# Reading a minibinder's interface with a CENP-V/GFA domain

The target is a bacterial CENP-V/GFA domain-containing protein, possibly just one domain of it. Its site is a partly hydrophobic surface of strands, bordered by loops, helical segments and charged side chains.

Target sequence: MTVRHEGGCVCGAVRFLVLGDPERVTMCHCTWCQRRTGSAFGTEAVYPKDRVTVSGEALRVYRHRSDLSGRWLDQHFCGTCGTNLGLTLEVAPEVRSLPAGAFDDPAFLKASGIPFRHIFLSSSRGWADVPDGMEAHEMHFRPGG

The binder is a 65-residue helical minibinder whose second helix lies across the site.

Starting sequence: GLTLAEMAELSREYEAEFRRLIAAADARGAGNPDARRERRELIIDLMDMMIKEFNPNDEEMRRFQ

Folding the sequences together gives this model.
Amino acid sequence: MTVRHEGGCVCGAVRFLVLGDPERVTMCHCTWCQRRTGSAFGTEAVYPKDRVTVSGEALRVYRHRSDLSGRWLDQHFCGTCGTNLGLTLEVAPEVRSLPAGAFDDPAFLKASGIPFRHIFLSSSRGWADVPDGMEAHEMHFRPGG
Amino acid sequence: GLTLAEMAELSREYEAEFRRLIAAADARGAGNPDARRERRELIIDLMDMMIKEFNPNDEEMRRFQ
């Protein structure tokens, strides 16, 4: 039986259910992720879409388009309380992210062999530390590495 | 640090390489579990790499270069 994890927005109007562990937890330090989350970095649990169910009529989407490539991403959020509910991207249509902080009990993200990765550390503004021993990249990683 | 233009060019080179590897995994067939796992990992890596292009203010992104 696949373990289930739940979460949602602050006001409870939008809820999500995931099946099993995420494929990865990414801490992205780019300035876009800092601004969209109001935090030192965005913390994203990445799941195949077919393992995620999201419910609630308050769910809204803001489509943001890259000035560099014209590619879009969709920022999902609760239209009632504003809680960030993760991202879907044009370039990766079969996966999505969910913010680690929106899970009811996010401790499971650390308790297994789930890979954690910091990216775009060169954009960090220096007020939050990265623990020693974590996989960390100044920009992004090379494929095939 | 890299300029914004240099980052964009490097990003395009990495995207092309990711897409070649994804296509190679696809060519191995939907019935190959190793290929399916590799394909998914590559897609997530591509997602993570592409995030940097969505700076909400290009001027702010340039200032970090």
């Amino acid at each position: 039986m696949t373990v289930r994890h739940e979460g949602g927005c602050v006001c409870g109007a939008v809820r999500f259910l995931v099946l099993g562990d995420p494929e990865r937890v990414t801490m992205c330090h780019c300035t876009w992720c800092q601004r969209r989350t109001g935090s030192a970095f965005g913390t994203e649990a990445v799941y195949p879409k077919d393992r995620v169910t999201v419910s609630g009529e308050a769910l809204r989407v803001y489509r943001h388009r890259s000035d560099l490539s014209g590619r879009w991403l969709d920022q999902h959020f609760c239209g009632t309380c504003g809680t960030n509910l993760g991202l879907t991207l044009e370039v990766a249509p079969e996966v999505r992210s969910l913010p680690a902080g929106a899970f009811d009990d996010p401790a499971f993200l650390k308790a297994s062999g789930i890979p954690f990765r910091h990216i775009f550390l060169s954009s960090s503004r220096g007020w939050a530390d990265v623990p020693d021993g974590m996989e960390a990249h100044e920009m992004h990683f090379r494929p095939g590495g | 640090g890299l300029t914004l233009a240099e980052m964009a060019e490097l990003s395009r080179e990495y995207e092309a390489e990711f897409r070649r590897l994804i296509a190679a995994a696809d060519a191995r067939g939907a019935g190959n579990p190793d290929a399916r796992r590799e394909r998914r990992e590559l897609i997530i890596d591509l997602m993570d790499m592409m995030i940097k292009e969505f700076n909400p203010n290009d001027e702010e992104m340039r200032r970090f270069q």

Every structure and change in binding here is computed from modelled interfaces, not measured. Each mutant is made from, and compared with, the baseline, meaning the best design so far. Edits always name binder residues.

## The end of helix 2

Should you expect K52F/E53F to boost binding?

Prediction: Yes, a large boost is likely, and this mutant becomes the baseline. Binder F52 keeps the lysine's contact with target F120 and adds C30. Binder F53 gives up hydrogen bonds to target S66 and S69 but stays against L68. Aromatic rings plausibly suit these nonpolar neighbours, though neither edit can take the credit alone.

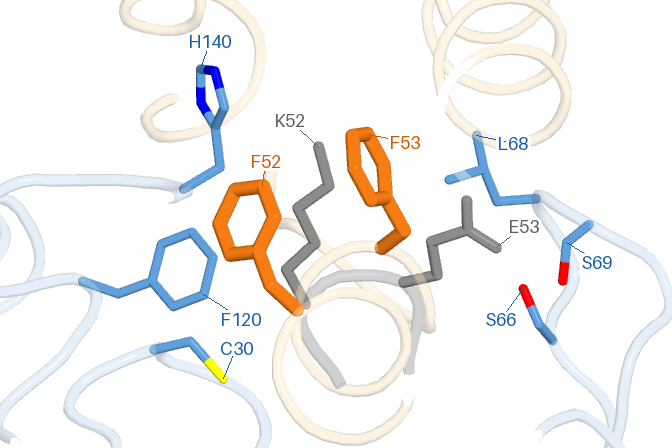
K52F/E53F near target C30, L68 and F120, with old side chains gray, new ones orange and target residues blue. Dashes in these pictures mark polar contacts in a single prediction; only those that persist from model to model count as bonds in the text.

Does F52V improve, impair or maintain binding?

Prediction: It likely impairs binding. Valine still touches target F120 but no longer reaches C30, and binder I51 loses target L87 and L89. The larger ring seems to fill this space better, and F52 stays.

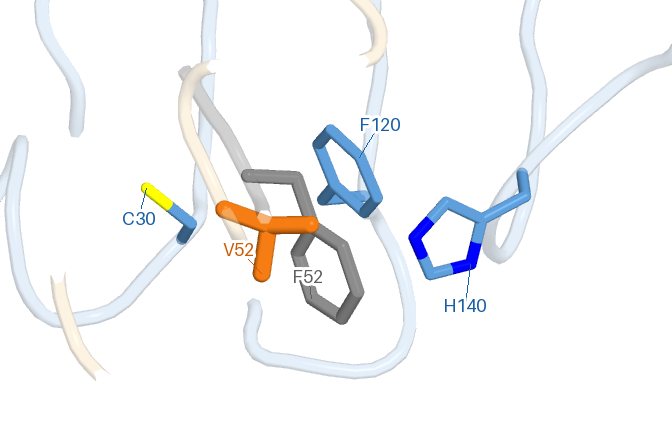
F52V beside target C30, F120 and H140.

## The flanking helices

Is S11H/F64G likely to strengthen binding?

Prediction: No, it probably weakens it. In helix 1, histidine rests against target S69, which serine only grazes. In helix 3, glycine loses the contact with target M139. That loss, or glycine's tendency to loosen helices, may be responsible, but the edits are not tested separately.

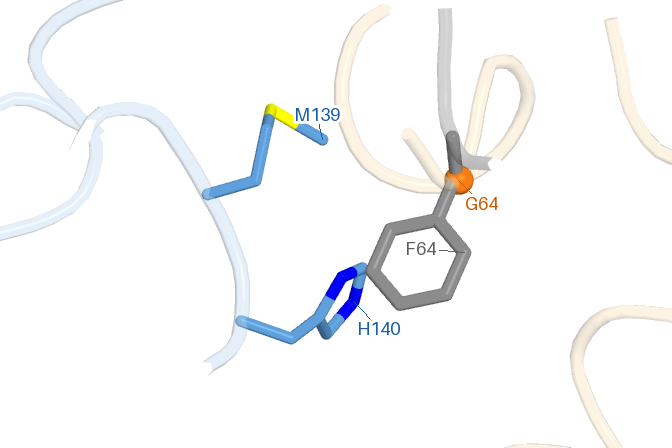
F64G beside target M139 and H140.

Does E15M/E60L raise, lower or preserve binding?

Prediction: It lowers modelled binding sharply. Binder position 15 trades a salt bridge with target R71 for packing against V91. Position 60 loses hydrogen bonds to target T31 and S123, and its leucine finds no steady partner. Either polar loss could matter.

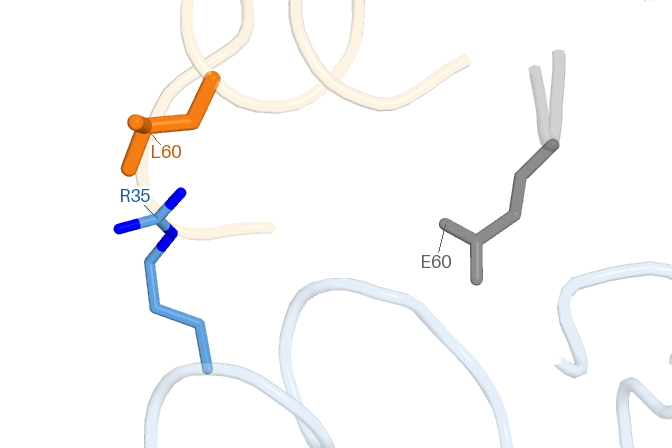
E60L near target R35, with the old binder overlaid on the new pose.

## Along helix 2

Does I43V strengthen or weaken the complex?

Prediction: It probably does neither, so the baseline keeps I43. Both side chains touch target A92, and valine also meets E94. This position appears to tolerate a slightly smaller branched residue.

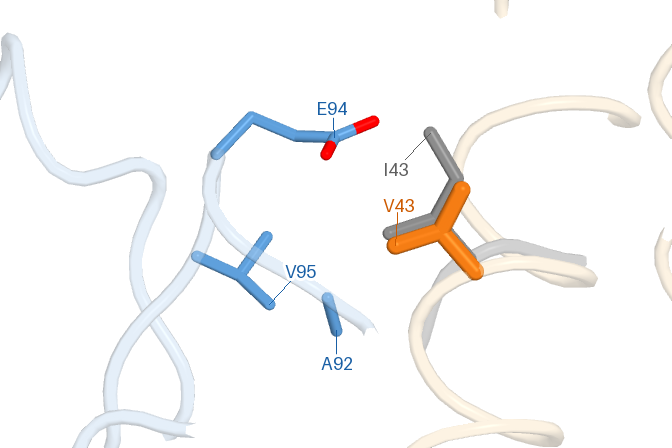
I43V beside target A92, E94 and V95.

Should you expect a boost from D45L?

Prediction: No, expect a decline. The binder's aspartate forms salt bridges with target R24 and R117 and touches F141. Leucine instead lies against target H140, apparently a poor exchange for pairing with two arginines.

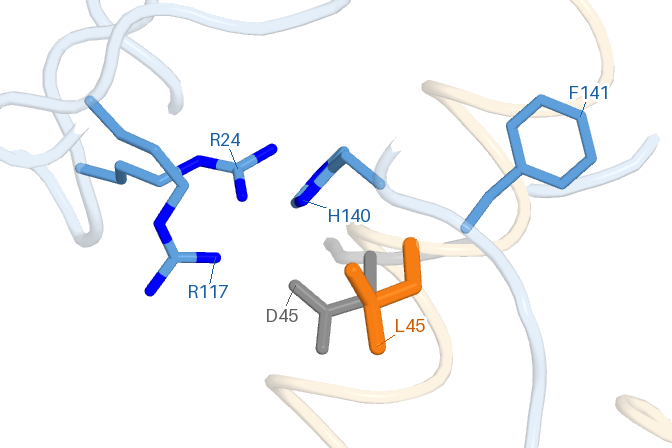
D45L among target R24, R117, H140 and F141.

Would you estimate that R39M improves, impairs or maintains binding?

Prediction: It likely impairs binding severely. Binder R39 forms a salt bridge with target E94, which uncharged methionine cannot supply. The charge pair may help anchor the helix, but the mutant's placement is too uncertain to describe new contacts.

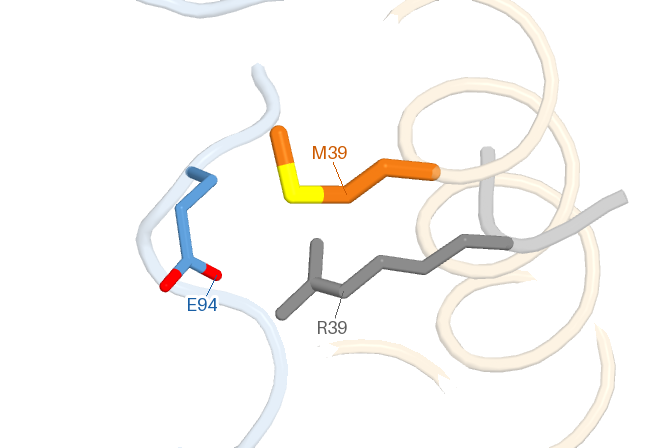
R39M beside target E94.

## The loop after helix 2

Is N55M likely to strengthen binding?

Prediction: No, it probably weakens it. Methionine keeps the asparagine's contact with target W32 and adds H64. However, binder F52 loses target C30, and binder E60 stops packing against target S123. The added contact may come at the cost of disturbing its neighbours.

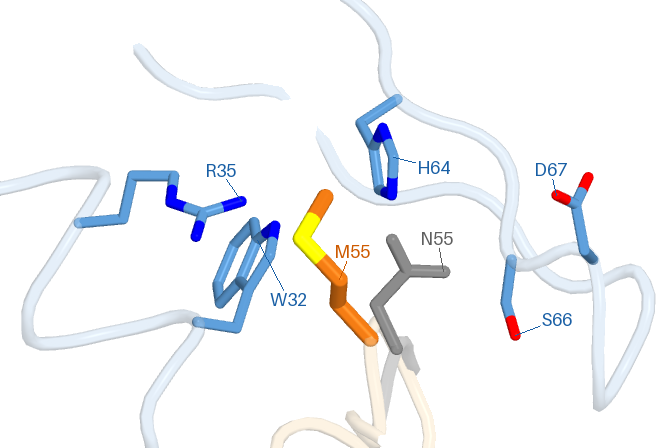
N55M near target W32, H64 and S66.

Does N55L raise, lower or preserve binding?

Prediction: It lowers expected binding. Leucine also touches target W32, but binder F52 again loses target C30, while binder M7 and I51 lose target L68 and L89, respectively. Both hydrophobic replacements fall short, suggesting that compact, polar asparagine suits this loop.

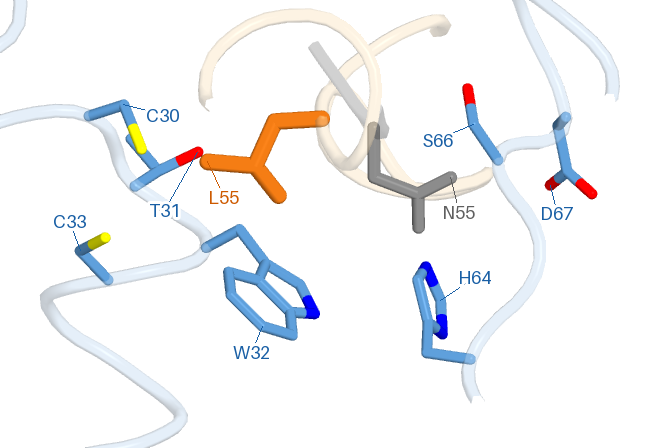
N55L near target C30, W32 and H64.

## The rim and its arginines

Does L21I/F64I strengthen or weaken the complex?

Prediction: It weakens the modelled complex. Binder position 21 still touches target P143, and position 64 keeps target M139 while adding a backbone hydrogen bond to R142. Binder F53 loses target L68, and binder F54 its backbone bond to target S66. These mixed changes offer no clear explanation.

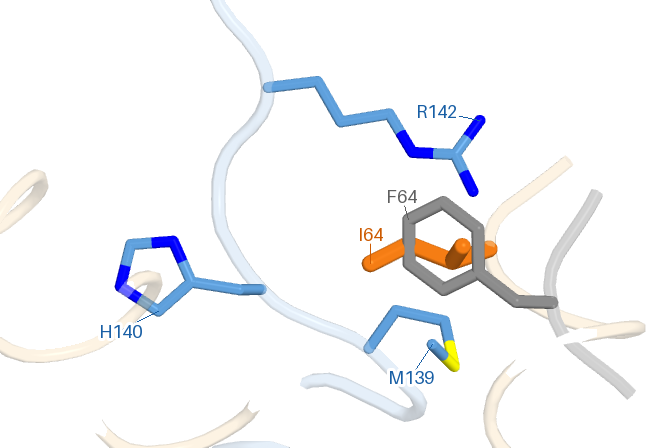
F64I beside target M139, H140 and R142.

Should you expect E15S to boost binding?

Prediction: No, expect a steep decline. Serine is short and uncharged, so it cannot replace the salt bridge from binder E15 to target R71. That loss is a plausible cause, although the mutant cannot be positioned reliably on the target.

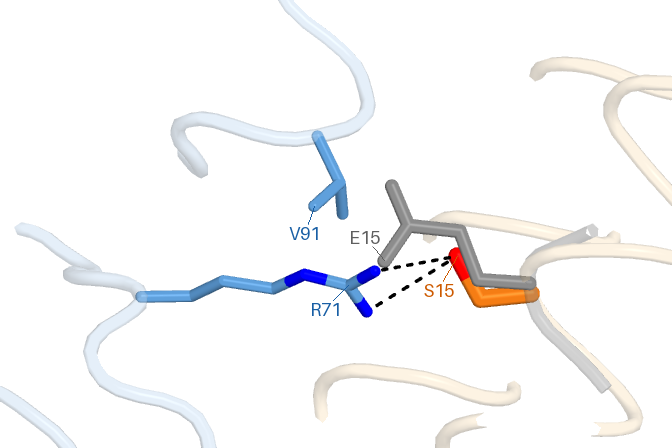
E15S near target R71 and V91.

Does E41M/D45W improve, impair or maintain binding?

Prediction: It likely impairs binding. Binder E41 only brushes target R24, and methionine makes no lasting contact. Tryptophan at 45 meets target H140 but forfeits the salt bridges to R24 and R117. This echoes D45L, though E41M may contribute.

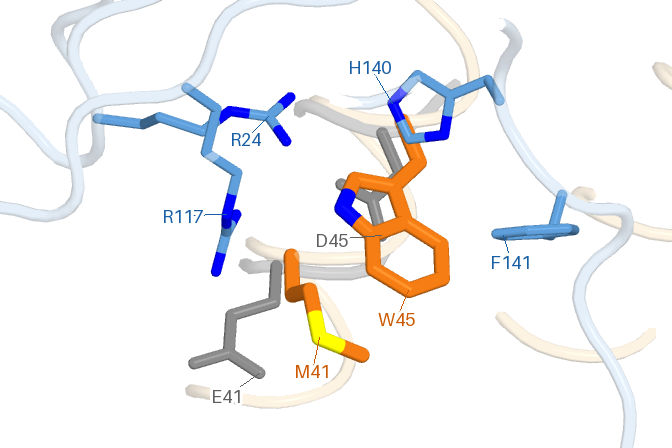
E41M/D45W near target R24, R117, H140 and F141.

Is D48E likely to strengthen binding?

Prediction: Yes, likely, and D48E joins the baseline. Glutamate retains the aspartate's salt bridge with target R24, its hydrogen bond to T26 and its packing against T26 and I119. It adds packing against target R24 and a hydrogen bond to H140. One extra methylene seems to extend its reach without sacrificing the charge pair.

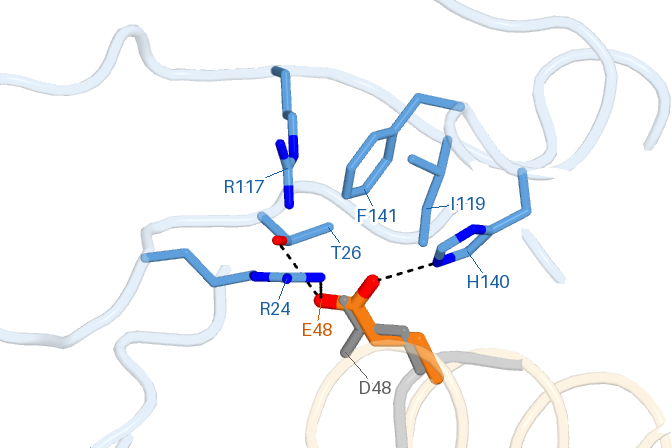
D48E among target R24, T26, I119 and H140.

Does E15L raise, lower or preserve binding?

Prediction: It lowers computed binding. Leucine nestles against target R71 and V91 but cannot form the glutamate's salt bridge. Every mutant lacking the acid at binder position 15 fares worse, which suggests that packing does not substitute for charge here.

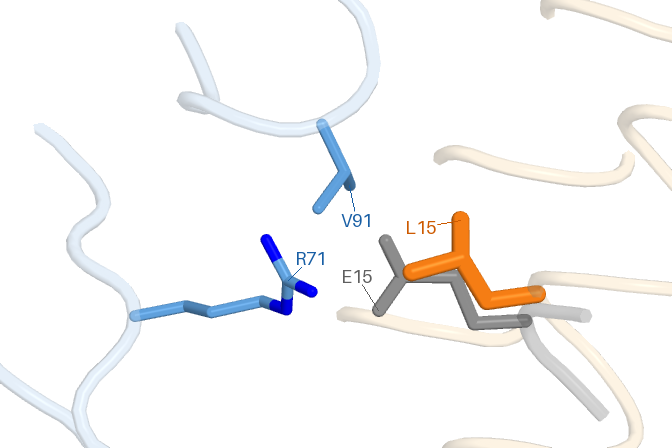
E15L beside target R71 and V91.

## Helix 2 and its adjoining loop

Does F54A strengthen or weaken the complex?

Prediction: It strengthens the modelled complex, and F54A is carried forward. Phenylalanine touches target W32, H64, R65, S66, W72 and L73, whereas alanine packs only against W32 and L73. Yet its backbone keeps a hydrogen bond to target S66 and gains one to H64, while the backbone of binder F53 gains one to target S66. Removing the ring may let the helix end sit closer, outweighing lost contacts that include binder F52's with target C30.

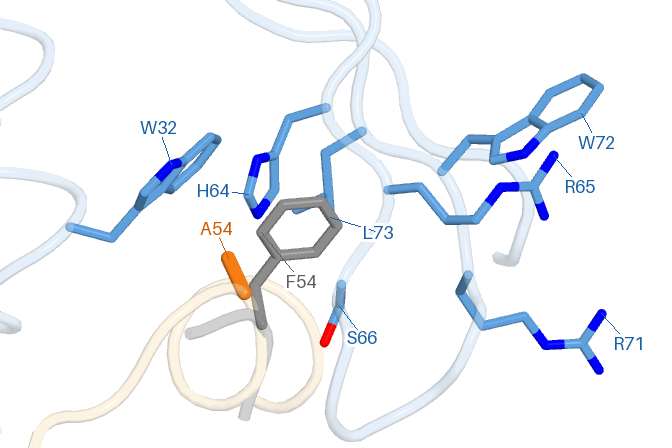
F54A among target W32, H64, S66 and L73.

Should you expect N57S to boost binding?

Prediction: No, expect essentially no change, so the baseline stands. Binder N57 only skims target T31 and R125, and serine only skims T31. There seems to be little interaction to lose.

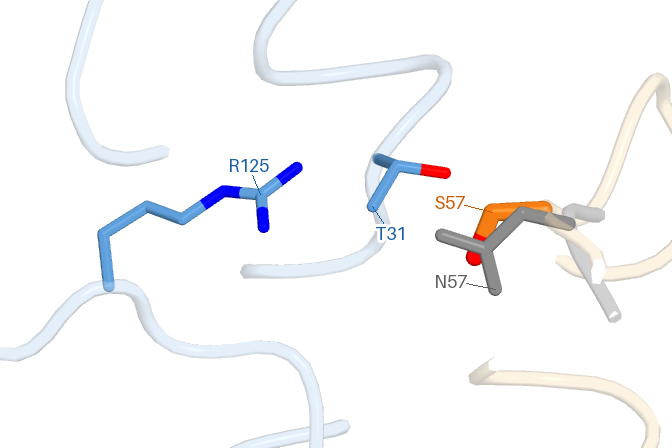
N57S near target T31 and R125.

Does D45E/N57T improve, impair or maintain binding?

Prediction: It likely maintains binding, and neither edit is kept. Glutamate at 45 preserves the baseline's salt bridge with target R142 and adds packing against F141, but both it and binder E41 lose their bridges to target R24. Threonine at 57 settles against target T31. Gains and losses may cancel, with position 45 still supplying an acid.

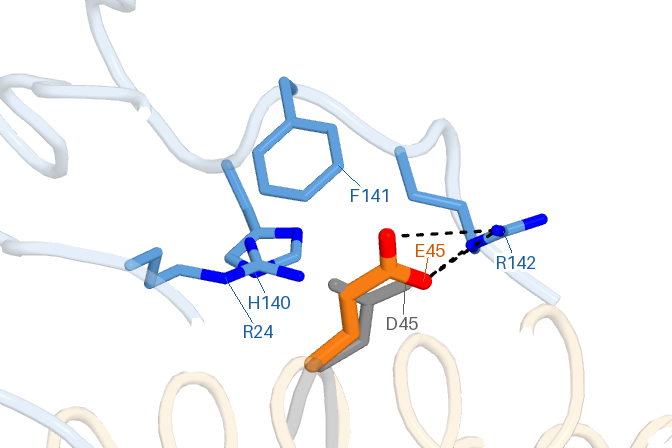
D45E among target R24, H140, F141 and R142.

## The whole interface

The best design overall carries D48E/K52F/E53F/F54A and is predicted to bind far better than the start.

Final sequence: GLTLAEMAELSREYEAEFRRLIAAADARGAGNPDARRERRELIIDLMEMMIFFANPNDEEMRRFQ

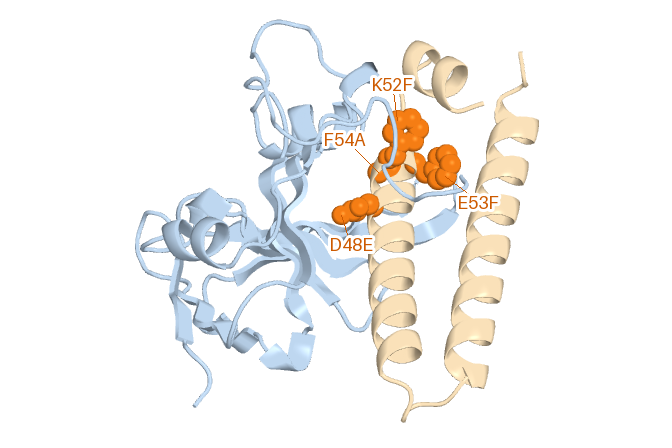
The final complex, with the target pale blue, the binder pale orange and the side chains of D48E/K52F/E53F/F54A as orange spheres.

The predictions favor a hydrophobic helix face surrounded by matched charges. Binder I44, M47 and I51 cover target V46, L87 and L89, although these binder positions are not varied. Around them, the predictions favor glutamate at binder 15 for target R71, arginine at 39 for target E94, an acid at 45 for the nearby target arginines, and glutamate at 48 for target R24, T26 and H140.

At the end of helix 2, they favor phenylalanines at 52 and 53, facing target F120 and L68, followed by a small alanine at 54, where the backbone makes hydrogen bonds. Keeping binder E60 and F64 also looks preferable, though that evidence comes from paired edits. Binder positions 43 and 57 tolerate the conservative changes tried.

The predictions argue against neutralizing binder positions 15, 39 or 45, shrinking F52 to valine, or replacing N55 with a larger hydrophobic residue.